# Substitutions in a minibinder against an Aggregatibacter OCH1-related protein

The target, from Aggregatibacter, belongs to the group "Mannosyltransferase OCH1 and related enzymes": MYILKKILLEFISLFGISKANRKAIRKYMSILLSLEQEKIRRNKRYLNKYINIKINKNLDYFKGDLPVWQLWLQGYDNSPQIVKNCINSVRFFCKNRKIILLTKDNLNQYVSLPGCIIKKYNLGIITHTHFSDLVRVALLCEHGGTWIDSTVLLTGEIPKKILEAPLFMFSSPKGDFYYKTHLISSWFIHSSKKNNLLISLRDSLFSYWEHENNLRDYYLVHLIFRNIIDFSDDLKKEWNSLYHLPNNNPHTLQLKLGDCFNMKEYLEIKELTFIHKLTYKFKPLSIKLDDNLTYWDLLSSDRTFSKIF

The starting minibinder is: GDGEARAMFQEVQELKQDLRQYKRKVKKYRAEGDKKKAKYYQGLYGIVEILLEFAQIKYFALSDHSSEAHQDDE

Folding the sequences together gives this model.
């Protein structure tokens, strides 16, 4: 992207630009993006050999008070302030539920992973990021509940329609760019115990790691889930019968972390969604900012966070 | 990976800054009556707008997958 930007800016300085040239540049960028997507589709096809479908047609999905699960391996006290603020928002809006923060010290009390996965994690073959993907899927299969990434900010209560679903994940709507490859978002998952889609996902991921010694694709979890839906008519029907919400609005606030804070704008963002996927990886010290407060400054501060809910 | 998500986020922020700069220059040169310079920066604005749109699409996929469960030592 940087090299292409330099070439295009040099072209503009010499030749100017027209509406026709803008249209051609847009088409070229769309082609580049399509070539990257074809690589992802090839990896998706490779992963088909690990798909492991499990369907229990006699399941009665339990709807009782299930836990809220979060994970921060180093623990709350050693987490960045924005992570503390996100965890605190979950504690505030989910205060009537049992909330469990998983750490290195308590993880084994709640989830058991195959020995090959534990070994590959200890060797660094499985990253911390992907380890958390394996943990959440295995955990929800066994216990059910609501998984919420520790970098997710709540600004409202979780809707009943989500909590009453046997499975809920934010997803790409039909026609969106990621619909056929990624489909689901994994940073928020509500599930009954032993959900067929999640058990199939768990067993497929376990089959992958039994046979592979590297992460073949960054989107492994997403591509395997999409394959499960594509391969099994029964699980496709189960997925299509679920309540769905688009995964776009939860990202608005993250994209604005470097922008100047505006209270009216922030209230409008909260009107559109109760949940906001953030990140701790924003580095304001490496970016030359004005003296004005940014969304990052407010959302990562311990002084003002309670005023922003 | 995670390093790719960071690099793409930084590119998104840089493109946003470029858009703000070029918009200010378009307003400046229109007010001064310099139609050539105003058209030049309007062209740059249009290109950067396209680049930002595609950078945001790529960043969305990287960030939507980013399951953050630990702080890197770096």
């Amino acid at each position: 992207m940087y090299i292409l930007k330099k070439i295009l800016l040099e072209f503009i300085s010499l030749f100017g630009i027209s509406k026709a040239n803008r249209k051609a540049i847009r088409k070229y960028m769309s082609i580049l993006l399509s070539l990257e997507q074809e690589k992802i589709r090839r990896n998706k096809r490779y992963l088909n050999k690990y798909i492991n479908i499990k369907i229990n047609k006699n399941l009665d999905y339990f709807k009782g008070d299930l836990p809220v699960w979060q994970l921060w391996l180093q623990g709350y006290d050693n987490s960045p302030q924005i992570v503390k603020n996100c965890i605190n928002s979950v504690r505030f809006f989910c205060k009537n539920r049992k909330i469990i923060l998983l750490t290195k010290d308590n993880l084994n009390q709640y989830v058991s992973l195959p020995g090959c996965i534990i070994k590959k994690y200890n060797l660094g073959i499985i990253t911390h990021t992907h380890f958390s993907d394996l943990v959440r899927v295995a955990l929800l299969c066994e216990h059910g509940g609501t998984w919420i990434d520790s970098t997710v900010l709540l600004t409202g209560e979780i809707p009943k329609k989500i909590l009453e679903a046997p499975l809920f994940m934010f997803s790409s709507p039909k026609g969106d760019f990621y619909y056929k490859t990624h489909l689901i978002s994994s940073w928020f998952i509500h599930s009954s115990k032993k959900n067929n889609l999640l058990i199939s996902l768990r067993d497929s991921l376990f089959s992958y790691w039994e046979h592979e010694n590297n992460l073949r694709d960054y989107y492994l979890v997403h591509l395997i889930f999409r394959n499960i839906i594509d391969f099994s008519d029964d699980l496709k029907k189960e997925w299509n019968s679920l309540y769905h919400l688009p995964n776009n609005n939860p990202h608005t606030l993250q994209l604005k972390l470097g922008d100047c804070f505006n209270m009216k704008e922030y209230l409008e963002i909260k009107e559109l969604t109760f949940i906001h996927k953030l990140t701790y990886k924003f580095k304001p010290l490496s970016i030359k900012l004005d003296d004005n407060l940014t969304y990052w400054d407010l959302l990562s501060s311990d002084r003002t966070f309670s005023k922003i809910f | 990976g995670d390093g790719e998500a960071r690099a793409m986020f930084q590119e998104v922020q840089e493109l946003k800054q470029d858009l703000r700069q070029y918009k200010r220059k378009v307003k400046k040169y229109r007010a001064e009556g310099d139609k050539k310079k105003a058209k030049y920066y309007q062209g740059l604005y249009g290109i950067v707008e396209i680049l930002l749109e595609f950078a945001q699409i790529k960043y969305f996929a990287l960030s939507d997958h980013s399951s953050e469960a630990h702080q890197d030592d770096e």

Every structure and effect described here comes from computation, and none from experiment.

1. The first trial is Y40M, at a tyrosine in the binder's second helix that only grazes target I12 and S13. Does it raise predicted binding? It doesn't; binding is flat. Methionine just brushes target I17, so one marginal contact seems to replace another. The starting design remains the incumbent, the best so far.

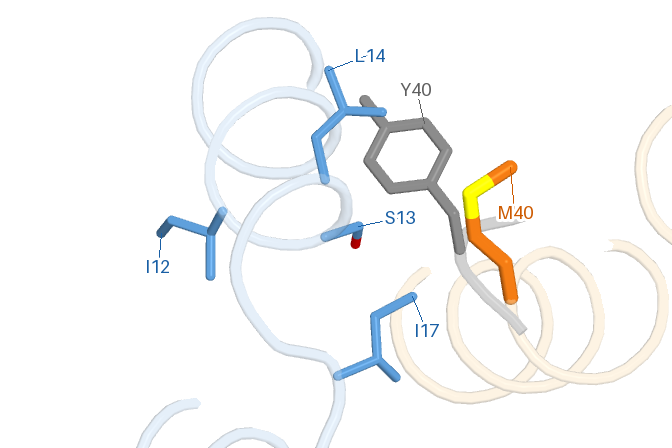
Y40M beside target I12, S13, L14 and I17, with the old side chain gray, the new one orange and target residues blue. Here and below, any dashes link polar atoms that lie close in one sampled model; the description keeps to bonds found in a majority of the models.

2. Farther along that helix, F60 rests against target N247, N248 and H251, while H65 contacts target Y219 and hydrogen-bonds to H222. Is F60I+H65A modelled as a tighter or a looser binder? Tighter, and it becomes the incumbent. I60 meets target H251 and L255, and A65 sits against target Y218 and Y219. Smaller side chains may seat the helix better, though neither substitution can be credited alone.

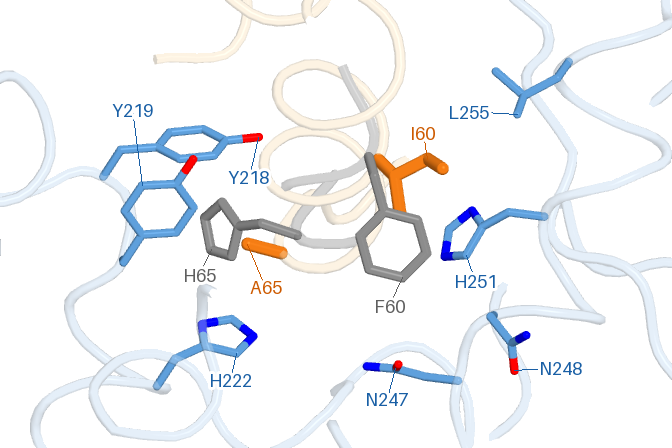
F60I+H65A among target Y218, Y219, H222, N247, H251 and L255.

3. In the binder's tail loop, E68 hydrogen-bonds to target T151 and T279 and pairs with K277, while H70 lies against target L73 and H128. Suppose we introduce E68F+H70Y: is binding predicted to drop? No, it stays level. F68 adds target W72 and K281 as neighbours, and Y70 adds target Q74. Extra packing may offset the lost polar bonds. The incumbent stays.

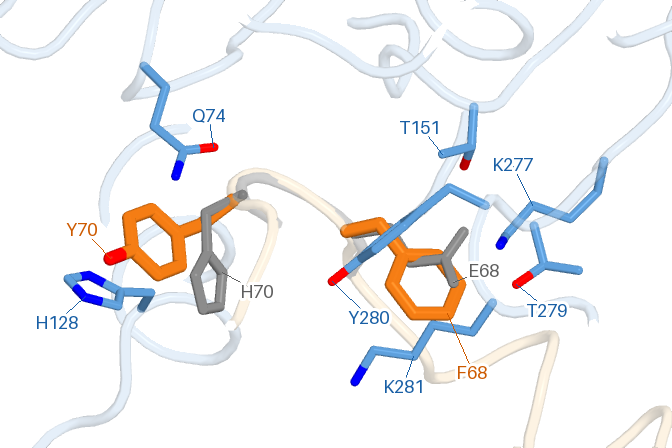
E68F+H70Y with target Q74, H128, T151, K277, T279 and Y280.

4. Binder E11, in the first helix, touches target M1, and E68 has its polar links to target T151, K277 and T279. What is the predicted outcome of E11A+E68M? No meaningful shift, so neither is kept. A11 still reaches M1, and M68 lies along target T151 and T279 to K281, again suggesting that packing can substitute for polar bonds here.

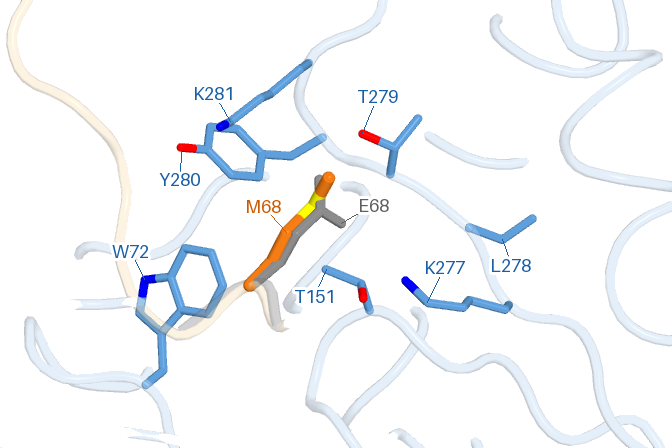
E68M near target T151, K277, T279, Y280 and K281.

5. Near the end of the second helix, D64 hydrogen-bonds to target S185, W187, N247 and H251. Is D64L expected to bind worse than the incumbent? Yes, far worse, and it is dropped. Leucine contacts target H182, S185 and N247, but its side chain cannot accept hydrogen bonds. It probably leaves the polar groups of this pocket without a partner.

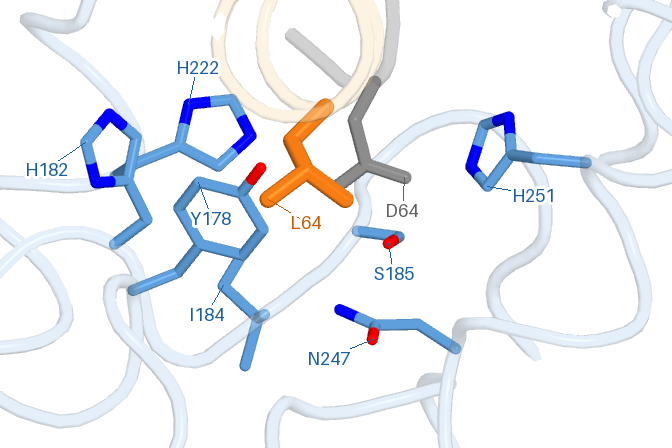
D64L among target H182, S185, H222, N247 and H251.

6. We return to binder Y40, which now skims only target I12. Does Y40V raise computed binding? It doesn't; binding is unchanged, and so is the incumbent. Valine makes only faint contact with target I17. Like methionine and tyrosine, it appears too peripheral to matter.

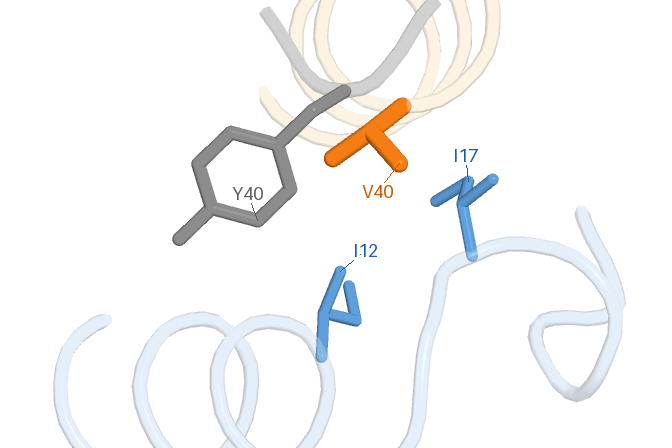
Y40V beside target I12 and I17.

7. Binder L15, in the first helix, lightly touches target K5, and I60 leans on target H251 and L255. Is L15Y+I60K predicted to be tighter or looser? Neither; it matches the incumbent, which stays. Y15 settles against target Y2 and K5, while K60 shifts to target N247 and N248, hydrogen-bonding to the former. These gains may balance the isoleucine's lost packing.

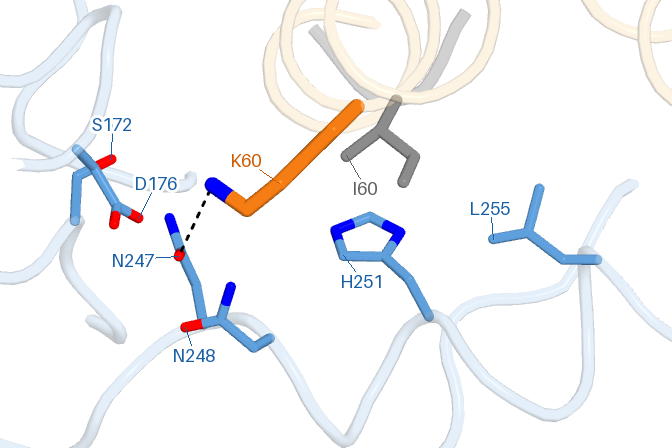
I60K with target N247, N248, H251 and L255.

8. In the second helix, F54 spreads across target R26, M29, S30 and L33; in the tail, the backbone of D72 hydrogen-bonds to target Y280. With F54L+D72G, is binding predicted to drop? Yes, and the pair is discarded. L54 keeps target M29 and L33 and gains M1, but loses R26 and S30. G72 preserves the backbone bond. Losing the broad ring is a plausible cause, though a floppier tail could also contribute.

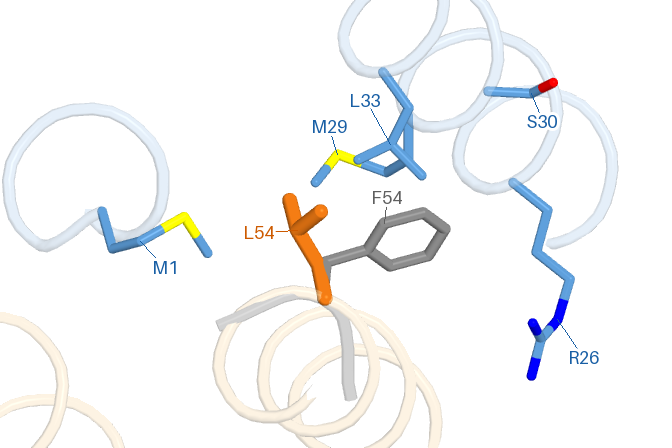
F54L near target M1, R26, M29, S30 and L33.

9. Binder K16, in the first helix, forms a salt bridge with target D259 and bonds to the backbone of L255. Binder L51, in the second, nestles among target K5, L8 and M29. What does K16E+L51Y do to predicted binding? It reduces it, so the incumbent stands. E16 loses the lysine's links and brings negative charge near D259, while Y51 loses L8. Repulsion is a likely explanation, but the tyrosine's share cannot be separated.

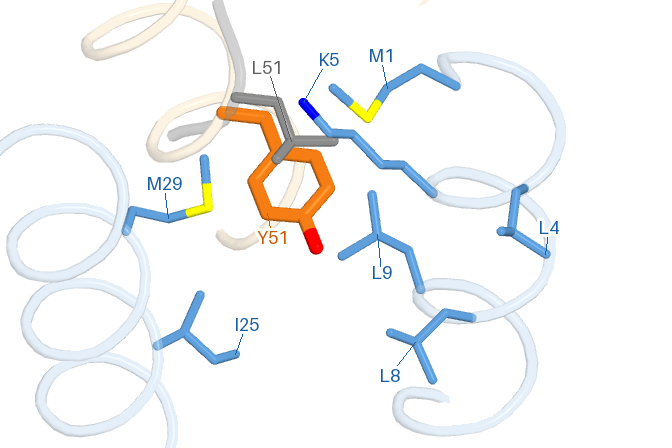
L51Y among target K5, L8, I25 and M29.

10. R24, in the first helix, has no lasting contact with the target, whereas S67 in the tail hydrogen-bonds to target T129, D133 and R136. Is R24N+S67T a worse binder in the model? No, it is comparable, and is not adopted. N24 remains unengaged, and T67 retains those bonds, presumably because threonine offers the same backbone and a similar hydroxyl.

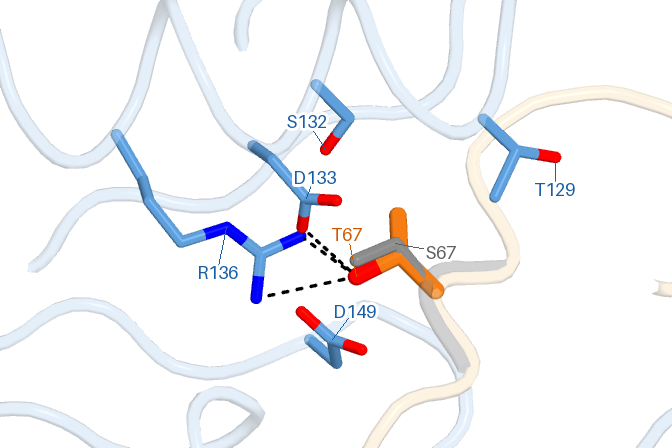
S67T with target T129, S132, D133 and R136.

11. Early in the first helix, R6 puts positive charge near target K281, while binder D64 bonds to target S185, W187, N247 and H251. Does R6E+D64E raise predicted binding? It does, giving a new incumbent. E6 rests against K281. E64 keeps the bonds to S185, W187 and H251, and its backbone bonds to target H222. Relief of repulsion, the longer acid's reach, or both may be responsible.

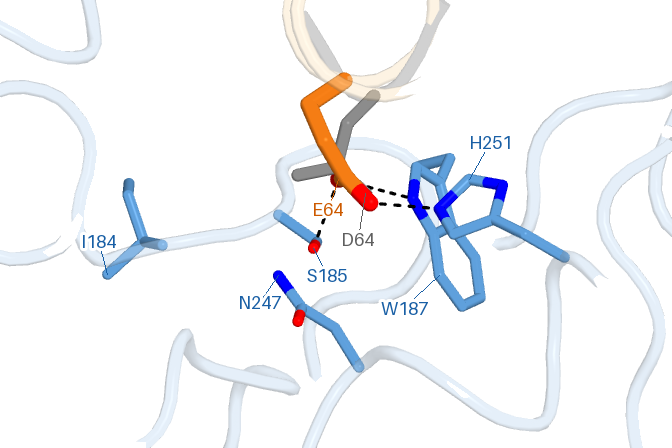
D64E among target I184, S185, W187, N247 and H251.

12. A turn along the first helix, F9 contacts target L257 and F282. Is F9L expected to be tighter or looser than the incumbent? Tighter, and it is carried forward. L9 touches only F282, so its own contacts do not explain the gain. Elsewhere, binder Q13, E64 and S67 gain hydrogen bonds to target K283, S186 and D133 respectively, although binder E49 loses its salt bridge to target R22. Perhaps the smaller residue lets the binder resettle.

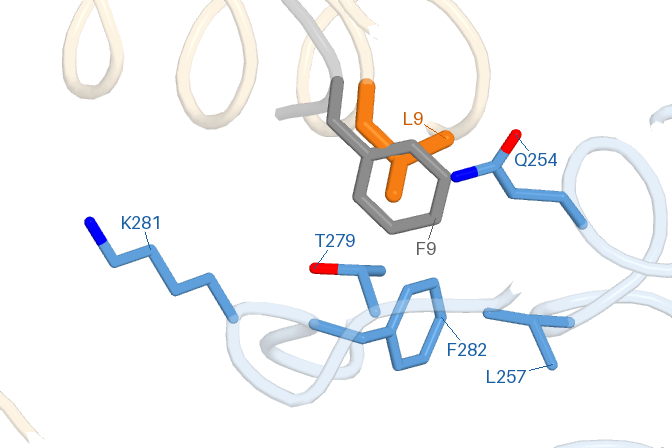
F9L near target Q254, L257, K281 and F282.

13. Binder Y40 now rests on target I17, and Q71 in the tail lies against target P80 and Y280. If we make Y40M+Q71S, is binding predicted to fall? No, it holds level, and the incumbent remains. Those side-chain contacts disappear, which suggests they count for little, while the backbone bond from position 71 to target Q74 survives.

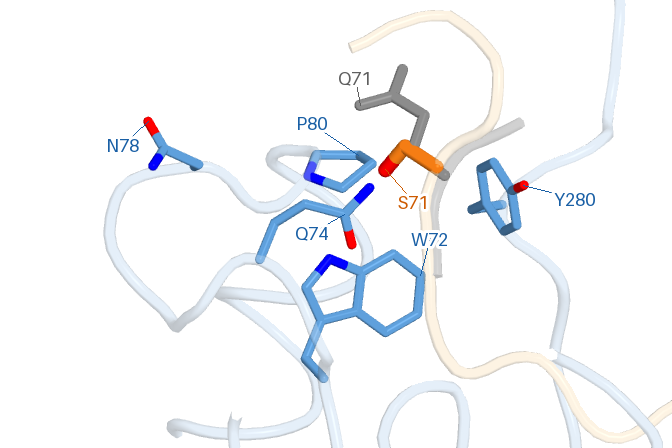
Q71S beside target Q74, N78, P80 and Y280.

14. Binder E11 now touches target Y2 and bonds to the backbone of L4, and H70 still lies against target L73 and H128. What is the computed outcome of E11R+H70F? No real change, so neither is retained. R11 loses the L4 bond but contacts target M1 and Y2. F70 reproduces the histidine's contacts; taken with the earlier tyrosine, this suggests various aromatic rings serve here.

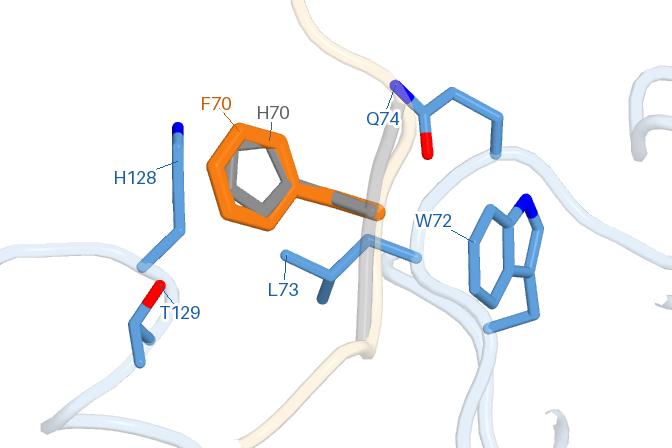
H70F with target W72, L73, Q74 and H128.

15. In the second helix, G43 scarcely reaches target I17. Is G43F predicted to bind worse? No, the two are comparable, and glycine stays. The ring covers target I17 and R22, but binder L44 loses I17 and binder I50 loses target I25. The added bulk may simply redistribute the packing.

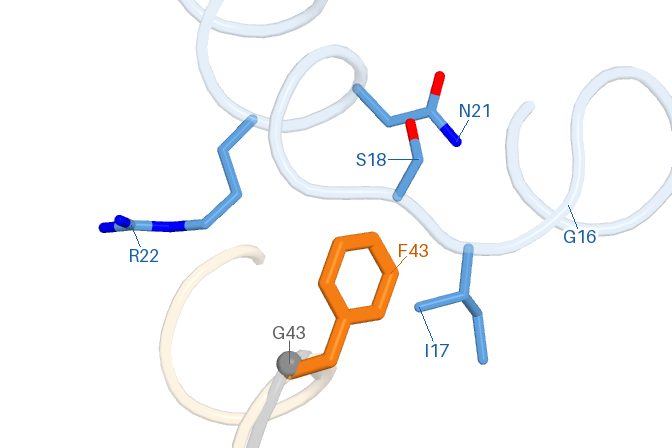
G43F near target G16, I17, S18, N21 and R22.

16. Binder M8, in the first helix, grazes target L4, and A65 fits against target Y218 and Y219. Does M8Y+A65G raise modelled binding? It doesn't; binding is flat and the incumbent holds. Y8 makes firmer contact with L4, while G65 only skims the tyrosines. A gain and a loss may cancel, or both may be negligible.

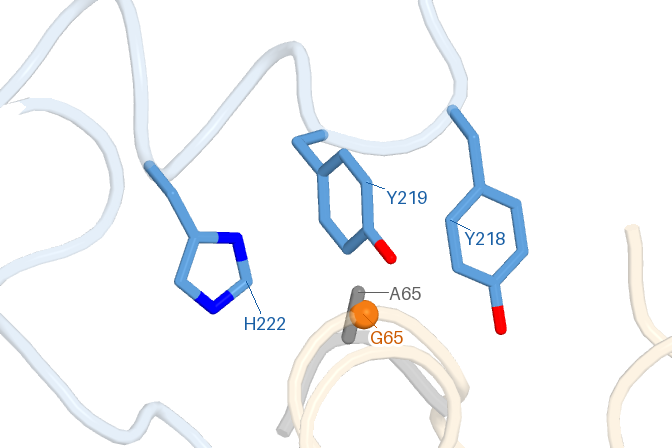
A65G beside target Y218, Y219 and H222.

The best design overall is that of trial 12, which carries R6E+F9L+F60I+D64E+H65A and is predicted to bind far better than the start: GDGEAEAMLQEVQELKQDLRQYKRKVKKYRAEGDKKKAKYYQGLYGIVEILLEFAQIKYIALSEASSEAHQDDE

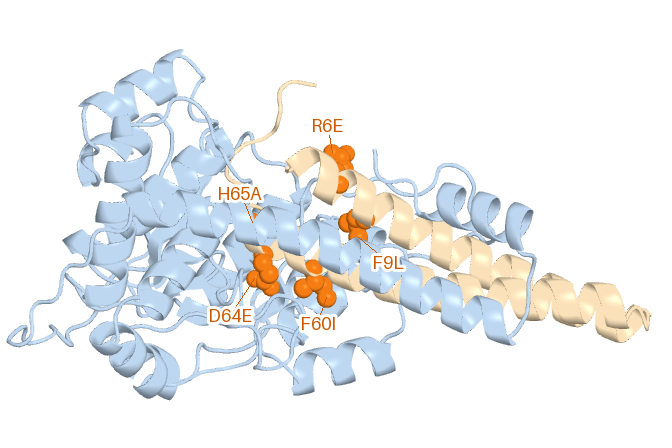
The final complex, with the target pale blue, the binder pale orange and side chains that differ from the start as orange spheres.

So what does this target want from a binder? The predictions most clearly favor an acid at binder position 64, accepting hydrogen bonds from target S185, W187 and H251. They favor leucine over phenylalanine at 9, beside target F282. From paired substitutions, and so less certainly, they favor isoleucine at 60 with alanine at 65, glutamate at 6 near target K281, lysine at 16 opposite target D259, and leucine at 51 and phenylalanine at 54 against the target helix bearing M29.

The binder's tail makes many of its hydrogen bonds through the backbone and tolerates the side chains tried at 67, 68, 70 and 71, while the changes at 40 and 43 bring no predicted benefit. Above all, the predictions argue against a hydrophobic residue like leucine at 64, and more tentatively against like charges facing target D259 or K281, a bulky ring at 51 and a smaller side chain at 54.